# Designing a minibinder against a Natrialbaceae dehydratase

Target, a dehydratase from Natrialbaceae (possibly one domain of it): MNLDPDALSVGDDLPTFHVDDLDRTQIVRYLGASGDFNPLHHDDEFSRAAGQDGVIVPGMLVAGFASAAVTDWVPIDAVDRFRTRFVGTVRPGDSLRVSGTVAEVETDRTGNTTTVEISITVDTADGATVLEGDATISP

Starting design, a 64-residue minibinder: RFTFDRDEGIFEIDKDSPALRFFLAFSQYQNNPDDEDLREEARKAVSEAEDFDLLAELRAAIEQ

A model of the two together, with the target as the first chain:
Amino acid sequence: MNLDPDALSVGDDLPTFHVDDLDRTQIVRYLGASGDFNPLHHDDEFSRAAGQDGVIVPGMLVAGFASAAVTDWVPIDAVDRFRTRFVGTVRPGDSLRVSGTVAEVETDRTGNTTTVEISITVDTADGATVLEGDATISP
Amino acid sequence: RFTFDRDEGIFEIDKDSPALRFFLAFSQYQNNPDDEDLREEARKAVSEAEDFDLLAELRAAIEQ
């Protein structure tokens, strides 16, 4: 665990996680690895015809960045559950900030932390929230 | 459990799904693709997923 679970309290802000200049290369790498070749993610003209201002970043790639923040905070094996809601659109060139806040802490009879709930948001650099989520951690 | 509600835009996955570790490891690798340790962990996770057809579940959720 990168963070000490016994030192976490409800309301604590976790270290901010950054994705700088999410470019088309990162999107294309994701499309190739995931098998998601939806033209909304690689064809500007197709995306505009579908009502977008050009190519949009796959929602699941944004979810992946949010989960990478979680595993930067805690060991991968400590994550019991991960949930997101997609609330905004990300475009090539956006920078993202993943923010986490401790929402709940459960302890056993001796005061040892057994469960932490983390509330997550992903915002663009201009302040628009694009993803809301939560993770359940069992240290 | 692994669910993706396209109407609400909600994705959820927990440790009862074998795909959780694959999703987390792959996401770490995607964020830092030049890290050889992360690439190796993602490769191992893919190999385990192929044993249980987990990639089909993830691809189905991602494509829609």
């Amino acid at each position: 665990m990168n963070l000490d679970p016994d030192a976490l309290s409800v309301g604590d802000d976790l270290p901010t996680f950054h994705v700088d200049d999410l470019d088309r290369t990162q999107i294309v790498r994701y499309l190739g690895a995931s098998g998601d070749f939806n033209p909304l993610h690689h064809d500007d003209e197709f995306s505009r015809a579908a009502g977008q201002d050009g190519v949009i970043v796959p929602g699941m790639l944004v979810a992946g960045f949010a989960s990478a923040a979680v595993t930067d905070w805690v060991p991968i094996d400590a994550v019991d559950r991960f949930r997101t809601r997609f609330v905004g659109t990300v475009r090539p060139g956006d920078s993202l900030r993943v923010s986490g806040t401790v929402a709940e802490v459960e302890t056993d009879r001796t005061g040892n932390t057994t469960t932490v709930e983390i509330s997550i948001t992903v915002d663009t650099a201009d302040g628009a929230t694009v993803l809301e989520g939560d993770a359940t951690i069992s240290p | 459990r692994f669910t993706f509600d396209r109407d609400e835009g909600i994705f959820e996955i927990d440790k009862d799904s074998p795909a959780l570790r694959f999703f987390l490891a792959f996401s770490q690798y995607q964020n830092n693709p030049d890290d050889e340790d992360l690439r190796e962990e993602a490769r191992k996770a893919v190999s385990e997923a192929e044993d249980f057809d987990l990639l089909a579940e993830l691809r189905a959720a991602i494509e829609q």

The site combines a target strand, D80 to F86, with a helical surface that includes R29, Y30, A33 and M60 to T71. In the starting design, the binder's second strand pairs with that strand through backbone hydrogen bonds and lays F11 against target M60, F82 and F86. The binder's first helix crosses the helical surface, with F23 on target M60, A63, G64, S67 and F82.

All structures here are computed, and every effect on binding comes from a calculation rather than an experiment. Each mutant is made from the best design so far and compared with it.

## The helical face

L24H/F26Y/Q30N is predicted to bind worse than the starting design, which stays in place. Binder L24 lay against target T71, I76 and V79, and the more polar histidine loses V79, perhaps a poorer match for this largely hydrophobic patch. Binder Y26 adds a hydrogen bond to the backbone of target R29, and binder N30 bonds to target Q26 and R29, but these gains do not carry the mutant.

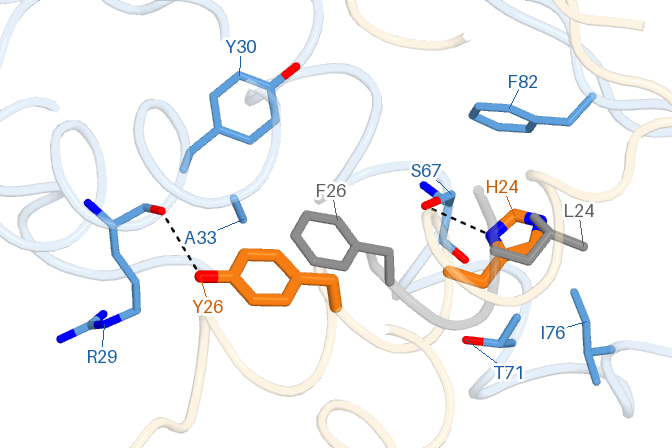
L24H and F26Y near target R29, A33, T71 and I76, with old side chains in gray, new ones in orange and target residues in blue. Each close-up shows one of several predicted models, with close polar atoms joined by dashes; the description keeps to bonds found in a majority of the models.

Q30N/L55Y/L58F is predicted to improve binding and becomes the best design so far. Binder Q30 only grazed the target, whereas the shorter asparagine again hydrogen-bonds to target Q26 and R29. In the third helix, neither leucine had a lasting contact. Now binder Y55 brushes target A33 and S34, while F58 rests on target A33 and forms a backbone hydrogen bond with G32. Any of the three mutations could contribute.

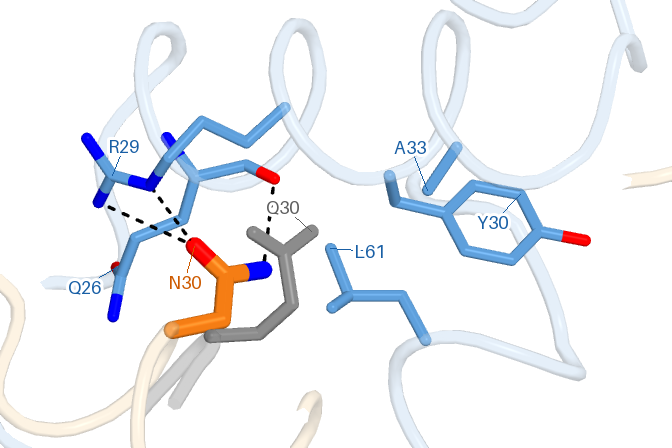
Q30N beside target Q26, R29 and Y30.

With F26L/N31Q, predicted affinity falls sharply, and the pair is dropped. The ring of binder F26 covered target R29, Y30 and A33, but leucine reaches only A33. Binder Q31 keeps target F65 and loses F17. Both positions cover less of the target, a plausible cause of the decline.

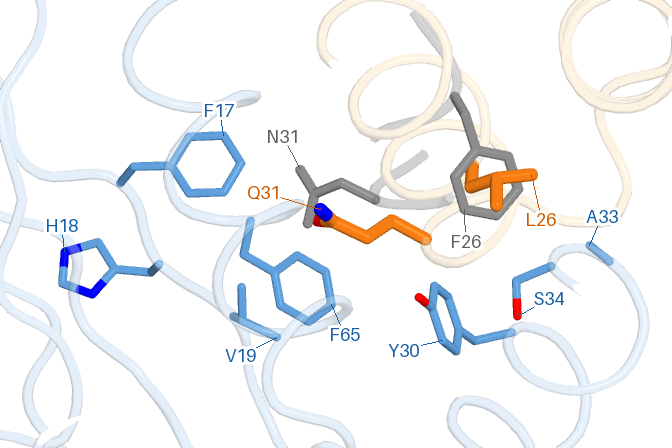
N31Q and F26L among target F17, Y30, A33 and F65.

I13Q/N30Y/F58I is predicted to bind far worse and is discarded. It cannot be placed reliably on the target, so its contacts are unknown. Previously, binder I13 paired its backbone with target F82, N30 bonded to target Q26 and R29, and F58 lay on target A33.

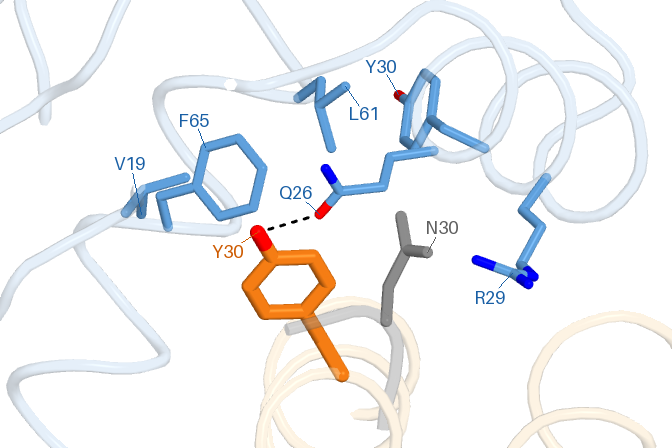
N30Y with target Q26, R29 and Y30.

F11Y/F23Y/F26Y is expected to hurt binding badly, and it too is set aside without a trustworthy model of the complex. Each mutation adds a hydroxyl to a ring that sat against the target. Binder F11 and F23 share the nonpolar surface around target M60 and F82, where extra polar atoms may be hard to accommodate, though no single tyrosine can be blamed.

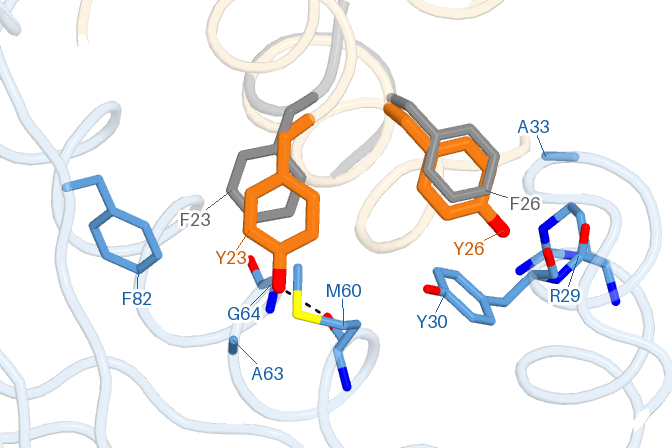
F23Y and F26Y near target Y30, A33, M60 and F82.

## The strand edge and its helical neighbors

Predicted affinity rises with G9E/V46F/I62Q, and all three mutations are carried forward. Binder G9 offered target F86 only a backbone hydrogen bond; glutamate keeps it and adds a side chain that lies against the ring. Binder positions 46 and 62 have no stable target contact immediately before or after the change. Elsewhere, binder Y55 gains target Y30 and M60, and F58 gains target F86, so a better-seated third helix may be part of the benefit.

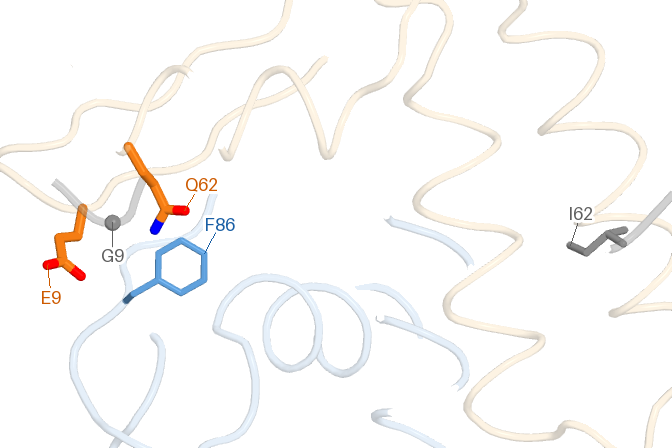
G9E and I62Q, shown with target F86.

S27N/Y29W/Y55L is predicted to impair binding severely and is not kept. Binder S27 fitted against target G64 and hydrogen-bonded to its backbone and to S67. Asparagine, perhaps too large for that spot, loses both bonds and touches target A68 instead. Binder L55 retains only M60 of the tyrosine's target partners Y30, S34 and M60. Binder W29 lies on target R29, as Y29 did.

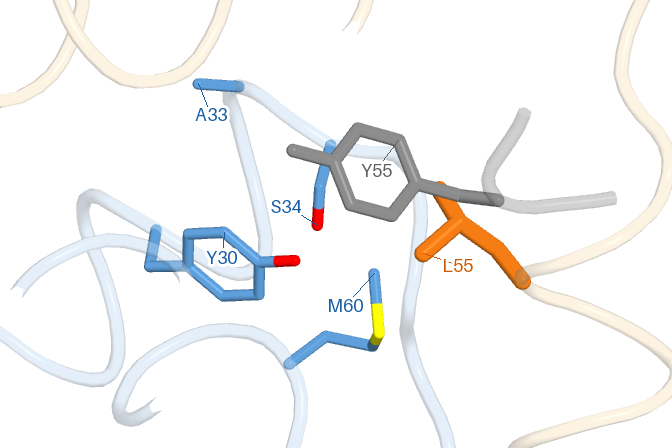
Y55L beside target Y30, S34 and M60.

E9V/N31Y is predicted to bind worse, leaving the best design so far unchanged. Binder V9 preserves both kinds of contact with target F86. Binder Y31 extends from target F17 to V19 and F65 and hydrogen-bonds to the backbone of H18. These contacts do not explain the result, although binder F4 and F58 both lose their hold on target F86.

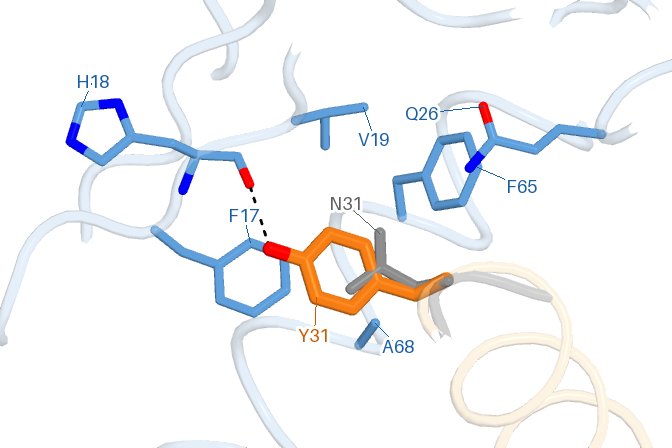
N31Y among target F17, H18, V19 and F65.

F11L/R21K is expected to hurt binding and is also passed over. Binder L11 keeps the backbone bond to target T84 and the contacts with M60 and F86, but no longer reaches F82. Binder R21 lay along target I76 and formed a salt bridge with D77. Lysine carries the same charge, yet loses the bridge and only skims I76, possibly because it lacks arginine's reach and broad charged tip.

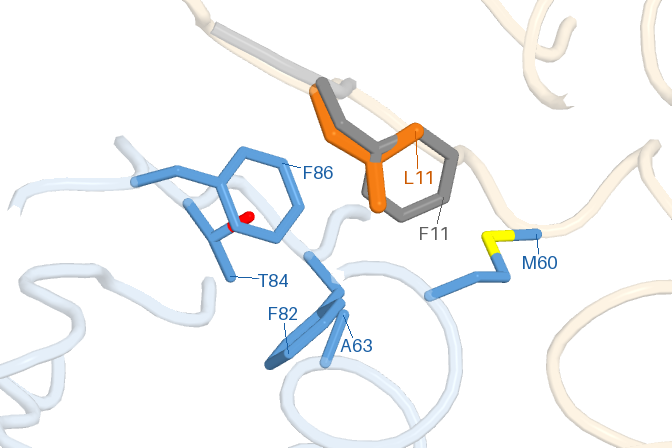
F11L beside target M60, F82, T84 and F86.

## The rim and the third helix

F22Y/Y29W is predicted to bind better and takes over as the best design so far. Binder W29 spreads over target R29 and A33, where tyrosine met only R29; a broad indole ring suits both an arginine and a small methyl group. Binder position 22 goes from grazing target A33 to no lasting contact, and binder E8 gains a salt bridge and a hydrogen bond to target R85. Y29W also appeared in the unfavorable S27N/Y29W/Y55L, so any benefit from it depends on the rest of the design.

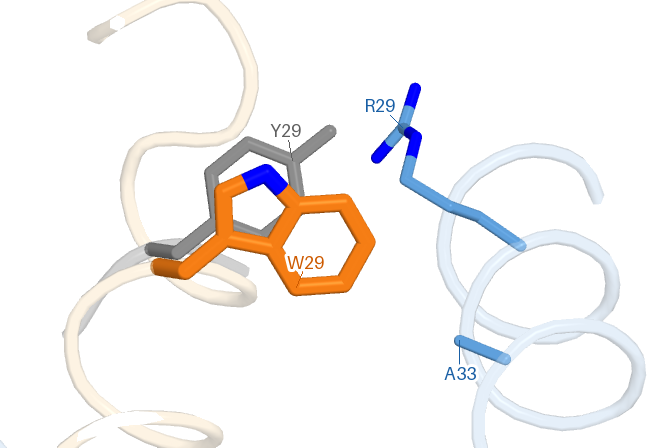
Y29W with target R29 and A33.

Predicted affinity falls with E9G/I13V/E41A, which is dropped. Returning binder position 9 to glycine removes the side-chain contact with target F86 while sparing the backbone bond. Binder V13 still pairs with target F82, and position 41 stays off the interface. Binder E8 also loses target R85 and I10 loses target R83, suggesting a looser fit along the strand.

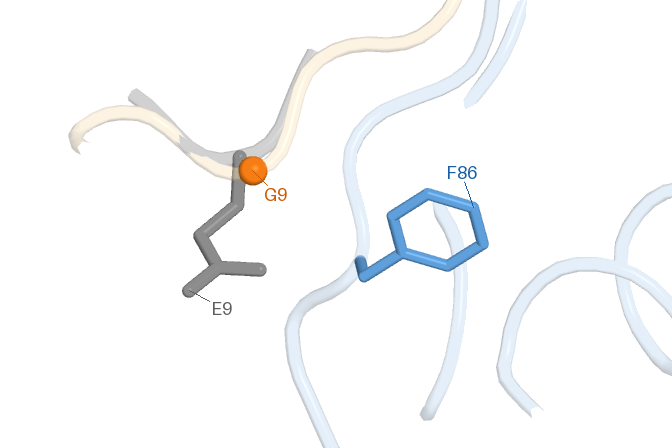
E9G next to target F86.

R1G/Y55L/F58L is predicted to bind much worse and is not adopted. Binder Y55 covered target Y30, S34 and M60, and F58 covered target M60 and F86. With leucines back, position 55 just brushes target A33 and S34, and position 58 has no stable contact. Binder position 1 is off the interface either way, so the likeliest inference is that the third helix needs large rings to reach the target.

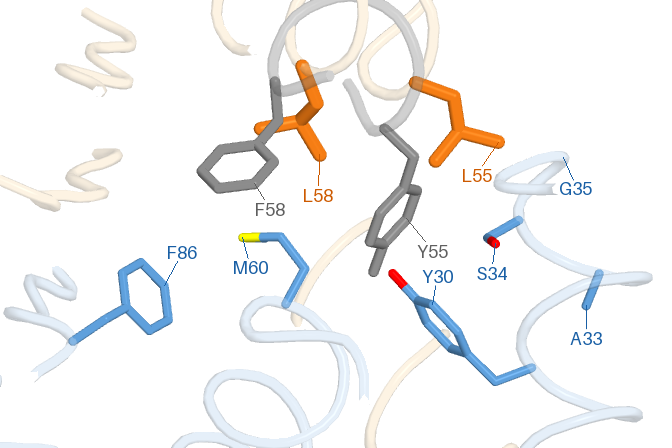
Y55L and F58L near target Y30, S34, M60 and F86.

I13V/S47R brings a large drop in predicted affinity and is discarded. Binder V13 keeps the backbone bond to target F82, and position 47 touches the target in neither form, so the mutated residues' contacts leave the drop unexplained. As in the earlier mutant containing I13V, binder E8 lets go of target R85. The smaller valine might alter packing within the binder.

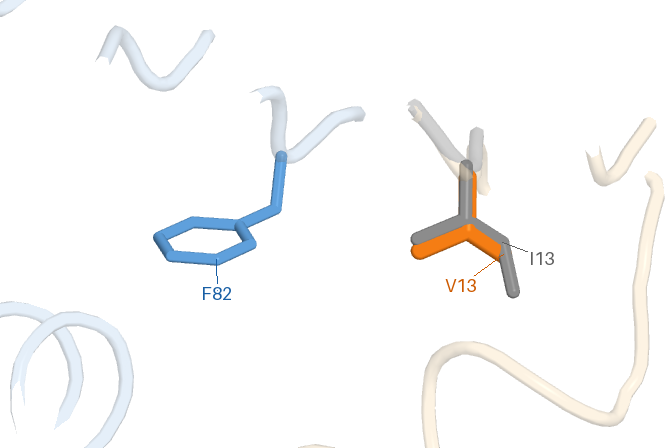
I13V beside target F82.

N31Q/Q64F is predicted to impair binding and is not kept. Binder Q31 adds target F65 to the existing contact with F17, while binder position 64 stays clear of the target. Apart from binder E12 no longer lying against target R81, the contacts offer little explanation. Every mutant with a larger residue at binder position 31 has fared worse, though each had another mutation too.

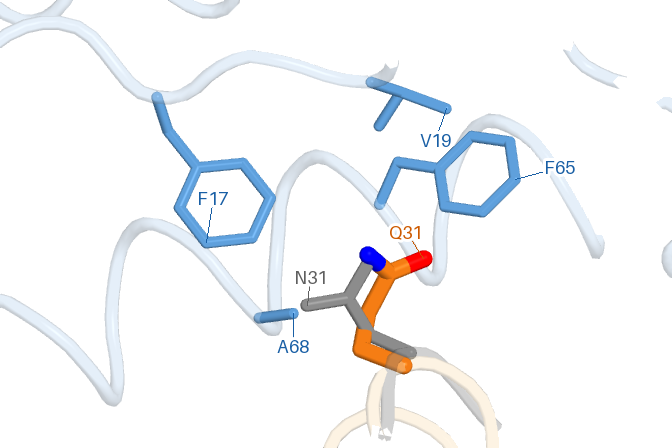
N31Q near target F17, V19 and F65.

## The patch around target M60 and F82

E8P/F11I/R59K is expected to hurt binding greatly and is dropped. Proline removes binder E8's salt bridge and hydrogen bond to target R85. Binder I11, like leucine before it, misses target F82, suggesting that an aliphatic side chain cannot span what the ring does. Binder R59 hydrogen-bonded to the backbone of target S34 and G35 and lay against G35 and D36; lysine holds none of these contacts.

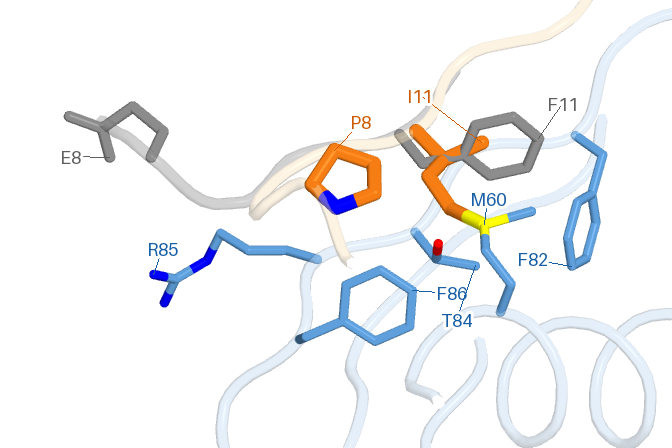
F11I and E8P with target M60, F82, R85 and F86.

Predicted affinity falls steeply with D14E/F23P/F26L, which yields no reliable bound structure and is set aside. Binder D14 had rested on target R81, F23 on the patch around target G64, and F26 on target Y30, A33 and S34. The mutant removes two interface rings, and proline, lacking a backbone NH, may also distort the first helix.

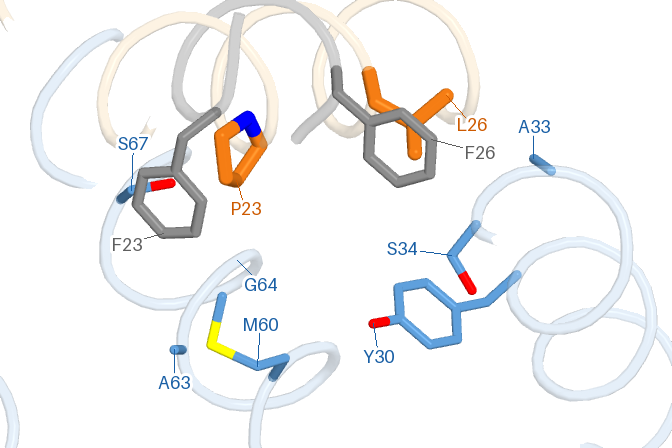
F23P and F26L, laid onto the earlier design's pose, with target Y30, A33, M60 and G64.

I10M/F23Y/R59Q is predicted to bind far worse and is not carried forward. Binder M10 adds target T84 to its contacts with R83 and R85. Binder Y23 keeps the phenylalanine's contacts and adds hydrogen bonds to the backbone of target M60 and G64. However, binder Q59 loses the arginine's grip on target S34 to D36, E8 loses its salt bridge to target R85, and E9 loses its backbone bond to target F86. These losses may outweigh the gains.

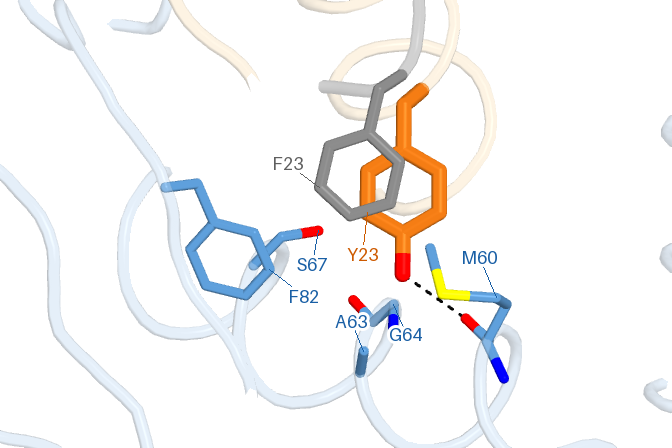
F23Y among target M60, A63, G64, S67 and F82.

## What the target wants from a binder

The best design overall carries G9E/F22Y/Y29W/Q30N/V46F/L55Y/L58F/I62Q. It is predicted to bind far better than the starting design, and its interface is modelled with confidence.

Final design: RFTFDRDEEIFEIDKDSPALRYFLAFSQWNNNPDDEDLREEARKAFSEAEDFDLYAEFRAAQEQ

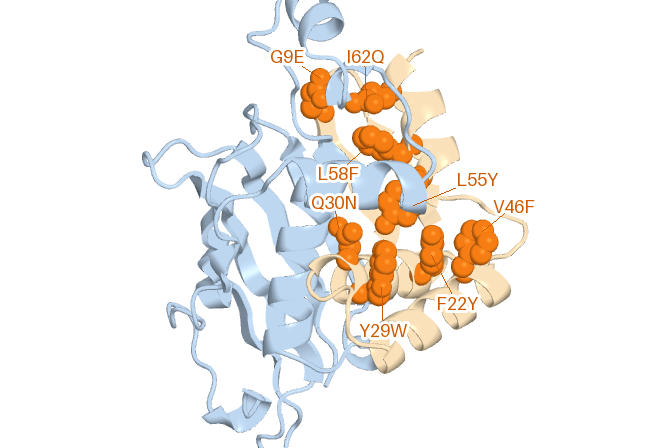
The whole final complex, with the target in pale blue, the binder in pale orange and the side chains that differ from the start as orange spheres.

The predictions favor a binder strand that pairs with target D80 to F86 through the backbone of binder positions 9, 11, 13 and 15. Along it, they favor isoleucine at 13, glutamate at 9 against target F86, and complementary charges: binder E8 for target R85, E12 for target R81 and K15 for target D80.

Aromatic rings carry much of the modelled interface. Binder F11 and F23 share target M60 and F82, F26 covers target Y30, A33 and S34, and W29 lies over target R29. From the third helix, Y55 and F58 close in on target M60. Around these rings, the favored residues are a hydrophobic L24 for target I76 and V79, a small S27 for target G64 and S67, and N31 for target F17. Arginines are favored at binder position 21, for target D77, and at 59, for the backbone of target S34 and G35. Binder Y22, N30, F46 and Q62 have no steady contact in the final model, so their value is uncertain.

The predictions argue against replacing interface rings with aliphatic side chains, putting tyrosine at binder positions 11, 23 or 26, enlarging 27 or 31, and swapping either arginine for lysine. Extra contacts at one position often come with losses elsewhere. Because every mutant combines mutations, these preferences are inferences from groups of changes.